# A nanobody interface on Campylobacter jejuni peptide deformylase

## The starting design

The starting design is a 112-residue nanobody that rests against peptide deformylase from Campylobacter jejuni with all three CDR loops and part of its framework. Its structures are computed, and every statement about binding rests on a prediction for the interface, with nothing measured.

Target sequence: MVRKIITYPNPRLFLNSEIVNKFDTELHTLLDDMYETMIASNGVGLAAIQVDIPLRVLLVNIFDENDEQKKEDLLEIINPEIIPLDEEMITCTEGCLSVPDFFEEVKRYNHILLKYQDRFGEFKELEAKGFLAVAIQHENDHLNGHLFIEKISFAKRQKFDKEFKKKKKNHKKEK

Starting binder sequence: EVQLVESGGGLVQAGGSLRLSCVASGITSSKYPRAWYRQPPGNERDWVATIIGDKTYYADSVKGRFTVSRDNAKNTLYLQMNSLEPEDTATYYCWDSRYVIWGQGTLVTVSS

Predicted structure:
């Protein structure tokens, strides 16, 4: 079932998400719904808090070397821990389903080790680089109550804040 | 070798139009995000537009004036810039998400 995506400035986006202790049918339904929601929105990642569920659950499904977003490449990531493997940084354009119609460059670690659990609670590890590493870090920030607009330059954040207030004011007038 | 090459920059009067091109080599993907950025003289690089599949997104400052499009047969990303203003003066860069690469840039100068 496609779920509603909550958007900035909804205060629930800033919650610190809770650890998953039960790997049951309710969790599996959430994962399946999140997958449908992510695909319906043309996303490559989604955190559970973005569908208003404050659990440490996220999905990442980037495109492969053949430009295909296959379900068998889906990463279901529960209770993640991210460990940078070196100091190399990479700058990528980021966008977010919870901050619609806005993109900006963000600096992230290029090389990470991800420790996590799958939908059955089994422990997994994954070494990630490049766009995959960026996507995992982006979604993990949601679990800690952070949006990518917190990682753009001060000047760009001020511009975003001004334009956002202007849009909100214009939206009220159009009602 | 994976490469992005921008072209089409130049000097134009305010109110004028330009079309920028970004030719990709070694990249055949049309589904990964591609973007245009610009760097005004003495300032940091700012996002302009993004294309993901058939969906397009624009910075507020260019919305309604700029149009991004893609020609997959030519492996080329375009930026049509209309109603240009002096504030649009910048070096314009193409970016590709799959390989996380930038082009060398093409300079656009809008005179008043």
């Amino acid at each position: 079932m496609v779920r509603k995506i909550i958007t900035y400035p909804n205060p629930r986006l800033f919650l610190n998400s809770e650890i998953v202790n039960k790997f049951d049918t309710e969790l599996h339904t959430l994962l399946d719904d999140m997958y449908e929601t992510m695909i319906a929105s043309n996303g490559v990642g989604l955190a559970a808090i973005q569908v208003d569920i404050p659990l440490r659950v996220l999905l990442v499904n980037i495109f492969d070397e053949n430009d295909e977003q296959k379900k068998e490449d889906l990463l279901e990531i529960i209770n993640p821990e991210i460990i940078p493997l070196d100091e190399e940084m990479i700058t990528c354009t980021e966008g977010c389903l919870s901050v619609p119609d806005f993109f900006e460059e963000v600096k992230r670690y290029n090389h990470i080790l991800l420790k996590y659990q799958d939908r059955f609670g089994e422990f997994k590890e994954l070494e990630a680089k490049g766009f995959l590493a960026v996507a995992i870090q982006h979604e993990n920030d949601h679990l800690n109550g952070h949006l990518f607009i917190e990682k753009i330059s001060f000047a760009k954040r001020q511009k975003f804040d001004k334009e956002f207030k202007k849009k909100k004011k214009n939206h009220k007038k159009e009602k | 070798e994976v490469q992005l090459v921008e072209s089409g920059g130049g000097l134009v009067q305010a109110g004028g139009s330009l079309r920028l091109s970004c030719v990709a080599s070694g990249i055949t993907s049309s589904k990964y995000p591609r973007a245009w950025y610009r760097q005004p003289p003495g300032n940091e690089r700012d996002w302009v537009a993004t294309i993901i599949g058939d969906k397009t997104y624009y910075a507020d400052s260019v919305k309604g004036r700029f149009t991004v499009s893609r020609d997959n047969a030519k492996n080329t990303l375009y930026l049509q810039m209309n109603s240009l203003e002096p504030e649009d003066t910048a070096t314009y860069y193409c970016w590709d998400s799959r390989y996380v690469i930038w082009g060398q840039g093409t300079l656009v100068t809008v005179s008043s």

Residues are numbered sequentially along each chain, without an antibody numbering scheme. CDR1 lies against a target loop carrying F63 and D67. In CDR2, T50, I52 and Y57 gather around the target's F103, while CDR3 meets the target's I90–T93 strand and helical F131. Framework residues Y37, R45 and W47 hold the target's strand at E104 and E105, and the binder's E44, D46 and D60 reach the helical stretch from target K156 to K167.

Each variant is compared with the baseline, the best design up to that point.

## CDR1 and the neighbouring loops

The K31N edit lowers computed binding. In the baseline, the binder's K31 lies against target F63 and D67, and its backbone hydrogen-bonds to D67. Asparagine is shorter and uncharged, so it may cover this aromatic and acidic patch less well, although the variant has no reliable pose in which to check.

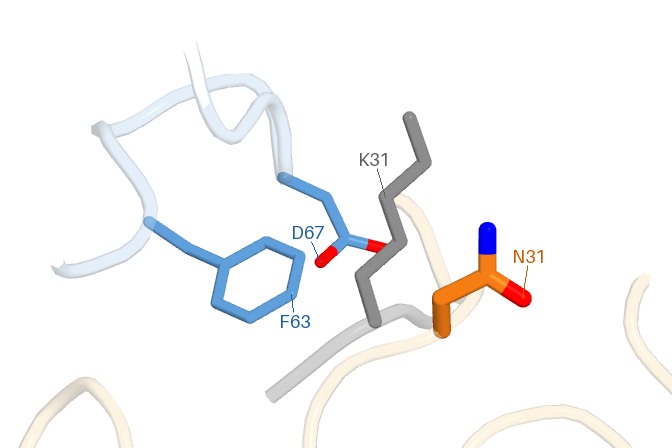
K31N beside target F63 and D67, with the old side chain in gray, the new one in orange and target residues in blue. Each close-up shows one of several predicted models, with close polar atoms joined by dashes; the text counts only contacts that most of the models share.

With K55G, in CDR2, predicted affinity decreases sharply. The lysine only grazes target N42, and the variant cannot be placed with confidence. So slight a contact does not explain the loss, though glycine might loosen the loop.

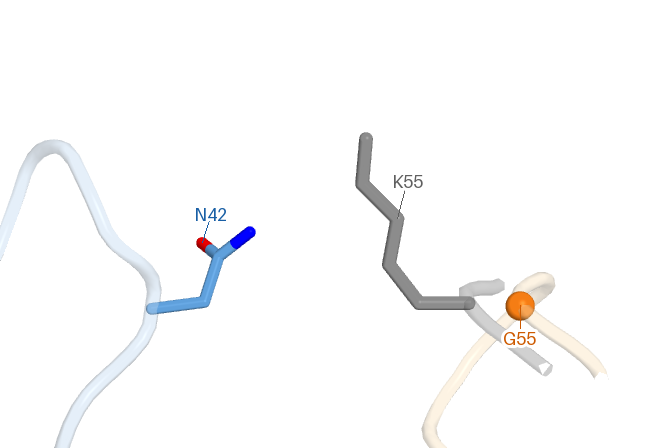
K55G near target N42.

K31R makes the modelled interaction weaker, and again no dependable pose emerges. Arginine keeps a long side chain and a positive charge, so these alone seem insufficient beside target F63 and D67. Lysine's slender shape may fit better than either the amide or the broad guanidinium group.

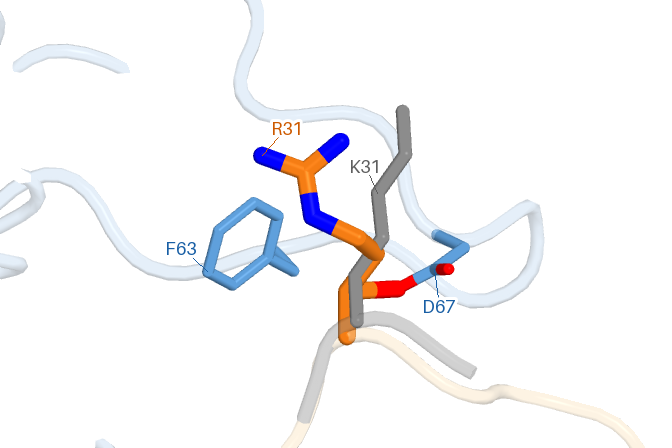
K31R beside target F63 and D67.

I52K/W95L/V100W brings a large predicted loss. The original residues provide nonpolar contact: I52 with target F103, W95 with C92 and T93, and V100 with I90 and C92. The edits put a charge beside a phenyl ring, shrink one CDR3 side chain and greatly enlarge another. With the pose uncertain and the edits combined, none can be singled out.

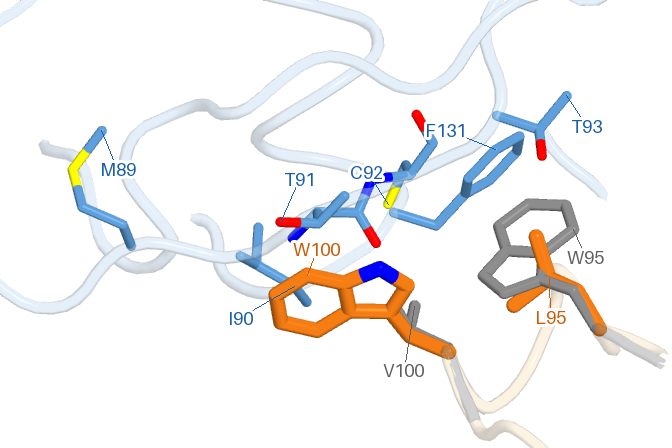
V100W and W95L near target M89–T93 and F131, with the variant laid onto the baseline pose.

Computed binding goes down steeply with Y32K. The binder's tyrosine sits against target F63 and F131 and hydrogen-bonds to the F63 backbone. No trustworthy pose shows what lysine does instead, but a flexible, charged chain is probably a poor substitute for a ring among phenylalanines.

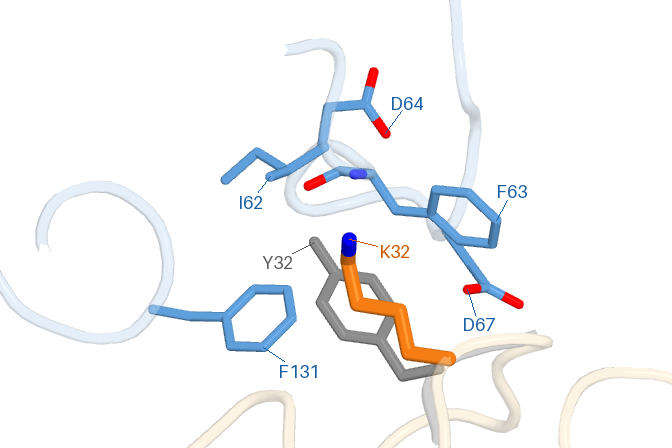
Y32K near target I62, F63, D64, D67 and F131, with the variant superimposed on the baseline pose.

Y32V/Y57H/W95L also makes the modelled interaction much weaker, leaving its placement unresolved. It shrinks the aromatic side chains that meet target F63 and F131, F103, and C92 and T93, respectively. Lost surface is a plausible cause, but its share at each site is unknown.

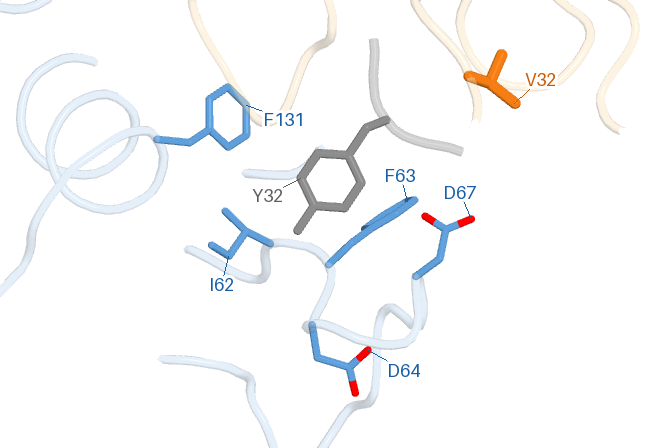
Y32V near target I62, F63, D64, D67 and F131, with the variant overlaid on the baseline pose.

Predicted affinity increases with T28I/S30K/S97Q, which becomes the baseline. I28 brushes target D67, where threonine had no lasting contact. K30 keeps the backbone hydrogen bond to D67, and Q97 rests on target F131 as serine did. Meanwhile the binder's K31 loses its backbone bond to D67, and its V100 leaves target C92. These contacts offer no clear reason for the gain.

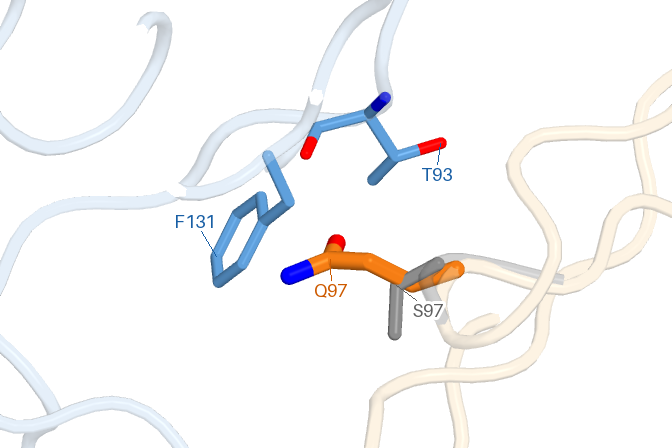
S97Q beside target T93 and F131.

K30S/K31R/Q97S gives a predicted loss. Yet S30 adds a side-chain hydrogen bond to target D67, R31 gains packing and a backbone bond there, and the binder's V100 joins S97 against target F131. Additional contacts evidently need not improve the prediction. The result agrees with K31R alone, but the two reversions could also contribute.

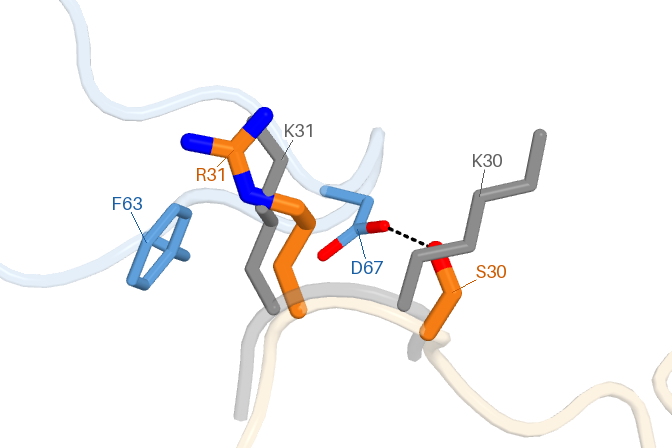
K31R and K30S beside target F63 and D67.

## Around the target's I90–T93 strand

With W95M/V100L, computed binding goes up, and both edits are carried forward. M95 keeps tryptophan's contacts with target C92 and T93, while the longer L100 reaches target G130 as well as I90. The binder's Q97 now touches target T93 and hydrogen-bonds to its backbone, and the binder's W102 settles against target T91. Leucine may fill the space beside the strand better than valine, though this pair does not separate the edits.

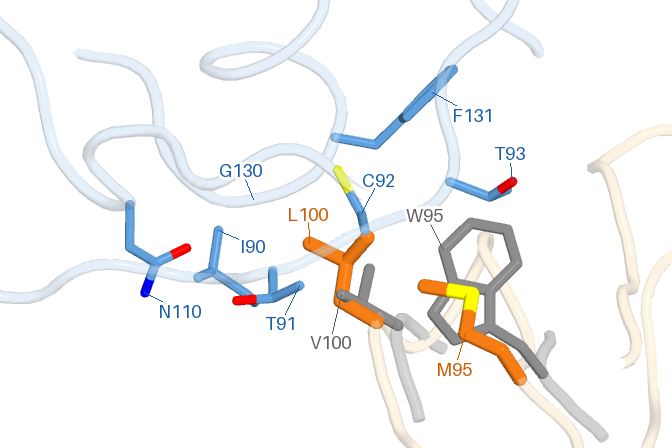
V100L and W95M among target I90–T93, N110, G130 and F131.

Y58T decreases predicted affinity. This CDR2 tyrosine has only a glancing contact with target D101, and threonine has no persistent one. Farther away, the binder's R45 stops packing on target E105, M95 leaves target C92, and the binder's W102 loses a hydrogen bond to the target's T91 backbone. The tyrosine may therefore help position the binder indirectly.

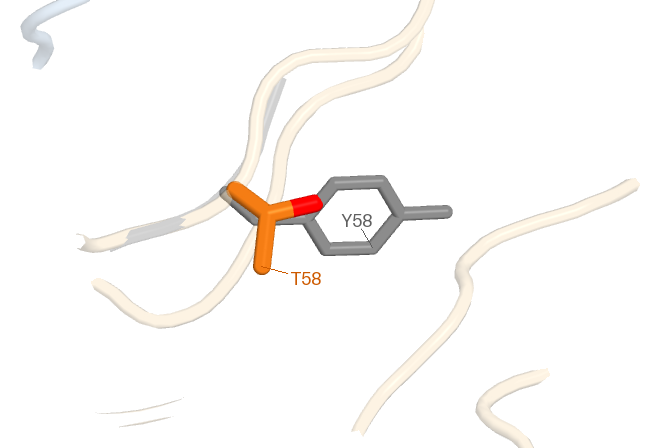
Y58T, with no target residue near enough to be drawn.

The modelled interaction gets stronger with P33L, and the edit is kept. Proline scarcely reaches target T93, whereas leucine lies against both T93 and F103. Its branched, nonpolar side chain seems well suited to bridging the threonine and the phenyl ring. The gain comes even though the binder's Q97 gives up its contacts with T93 and R45 loses packing on target E105.

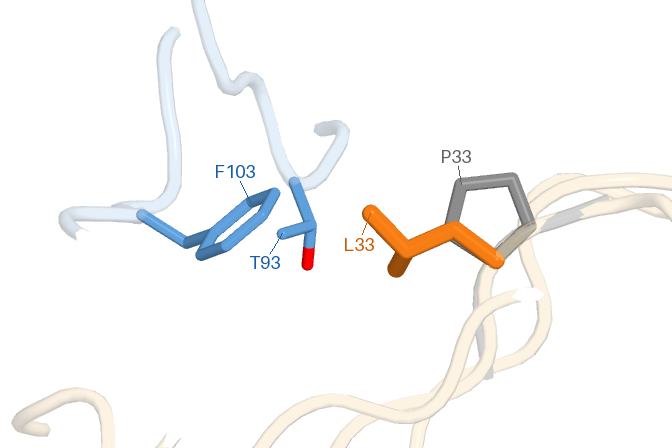
P33L beside target T93 and F103.

M95W, which restores the starting residue, yields a predicted gain and joins the baseline. Methionine by now touches only target C92, while the broad indole covers both C92 and T93. CDR1 adjusts as well: K31 hydrogen-bonds to the target's D67 backbone, K30 loses its bond to D67, and Y32 trades target F131 for D67. The binder's L100 loses contact with C92. The preference for tryptophan suggests that V100L drove the earlier paired gain, although L33 has since changed the surroundings.

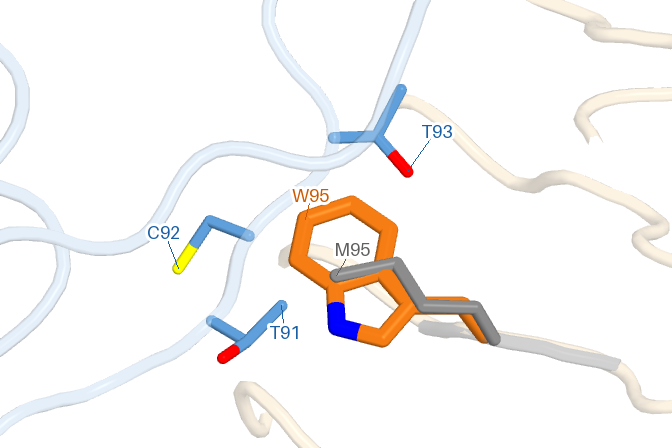
M95W against target T91, C92 and T93.

## The F103 face and its flanking sites

Y32S/Y57R causes a large drop in computed binding. Serine loses the tyrosine's packing on target F63 and D67. R57 stays on target F103 and adds a salt bridge to D101, while the binder's W95 exchanges packing on target T93 for a hydrogen bond. The new polar contacts do not compensate. Removal of the Y32 ring is a likely cause, given Y32K, but Y57R is not tested alone.

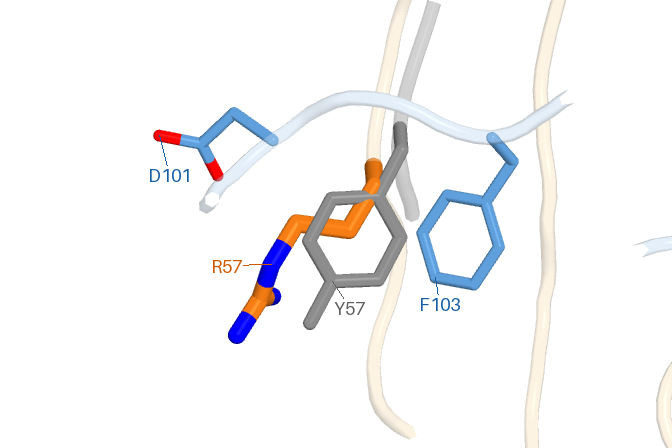
Y57R beside target D101 and F103.

For S29H/T50V/A59H, predicted affinity decreases. H29 still touches target D67, V50 still touches target F103, and position 59 makes no stable contact before or after. The binder's W47 gains a hydrogen bond to the F103 backbone as its W102 loses one to the target's T91 backbone. Such modest shifts leave the result unexplained.

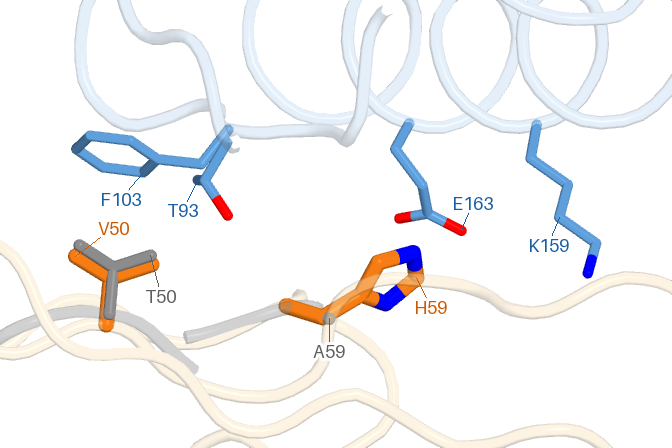
T50V and A59H, shown with target T93, F103, K159 and E163.

S29R/I52F/L100R weakens the modelled interaction. R29 stays against target D67 without forming a salt bridge. F52 leaves target F103 for V44 and F63, and its backbone hydrogen-bonds to target N42. R100 keeps target I90 and gains C92 but loses G130 and F131, while the binder's W95 stops packing on C92 and T93, hydrogen-bonding to T93 instead. Disturbed nonpolar packing at either F103 or the strand could account for the loss.

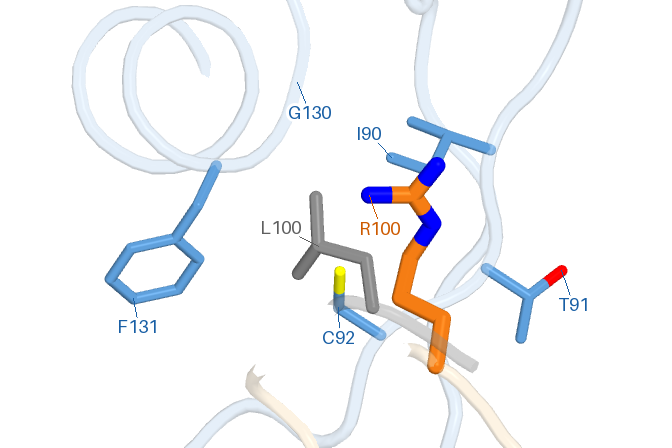
L100R among target I90, T91, C92, G130 and F131.

Computed binding goes down with Y57W/W95V. W57 retains target F103 and adds packing and a hydrogen bond to D101, but V95 loses target C92 and hardly reaches T93. In CDR1, Y32 returns from target D67 to F131, and K30 replaces K31 in bonding to D67. The uncovered strand is the more obvious cost, though the edits are not separated.

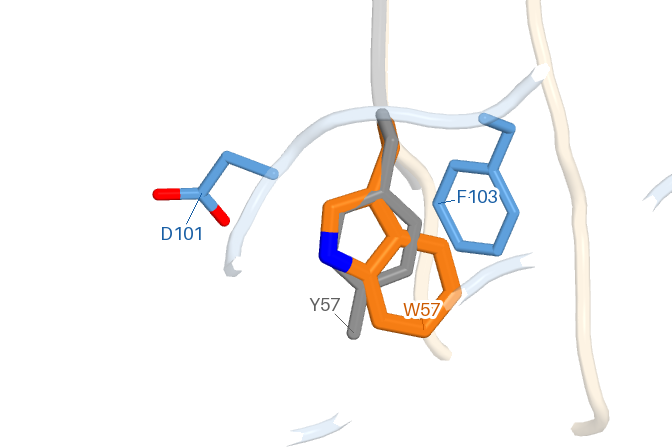
Y57W beside target D101 and F103.

W95H leaves predicted affinity essentially unchanged, so the baseline keeps tryptophan. Histidine gives up target C92 but packs on T93 and hydrogen-bonds to both its side chain and its backbone. The binder's Q97 takes up the contact with C92, L100 leaves target F131, and CDR1 shifts as in the preceding variant. A smaller ring can apparently offset lost surface with well-placed polar bonds.

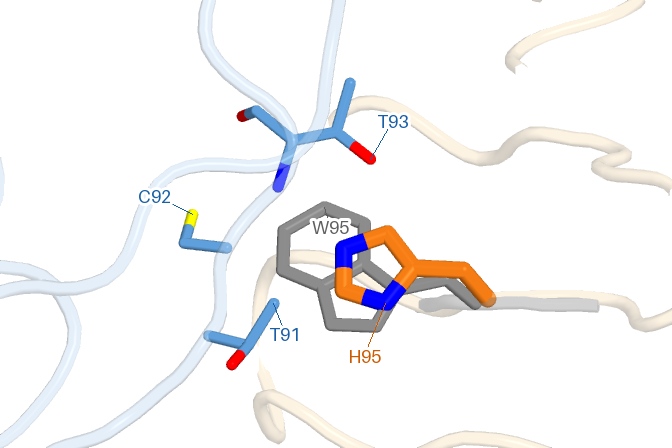
W95H against target T91, C92 and T93.

## What the target asks of a binder

The best design overall carries T28I/S30K/P33L/S97Q/V100L, with tryptophan back at position 95. Its computed binding is far stronger than that of the starting design, and its interface is predicted with confidence.

Final binder sequence: EVQLVESGGGLVQAGGSLRLSCVASGIISKKYLRAWYRQPPGNERDWVATIIGDKTYYADSVKGRFTVSRDNAKNTLYLQMNSLEPEDTATYYCWDQRYLIWGQGTLVTVSS

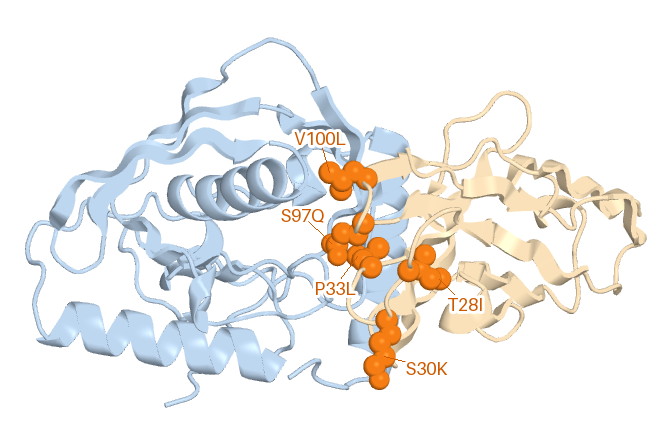
The whole final complex, with the target in pale blue, the binder in pale orange and side chains that differ from the start as orange spheres.

The predictions favor close, largely nonpolar coverage of the target's I90–T93 strand and F103. On the binder, this means leucine at 33 to span target T93 and F103, and a ring at 95, either tryptophan or a hydrogen-bonding histidine. Leucine at 100 suits target I90, G130 and F131, although its evidence is less direct. The binder's T50, I52 and Y57 surround F103, and every combination that alters them fares worse.

At the target's F63 and D67, the predictions favor lysine at binder position 31 and tyrosine at 32. The framework supplies the polar complement: Y37 and W47 hydrogen-bond to the target's backbone at E105 and E104, and R45, D46 and D60 form salt bridges with target E105, K159 and K166. These positions are never edited, so their role is inferred from the structure alone.

The predictions disfavor removing the binder's Y32 ring, replacing K31 even with arginine, and trimming K55 or Y58 merely because they make little contact. They also caution against trading established packing for new polar contacts, since an added bond to target D101 does not rescue either variant that gains one.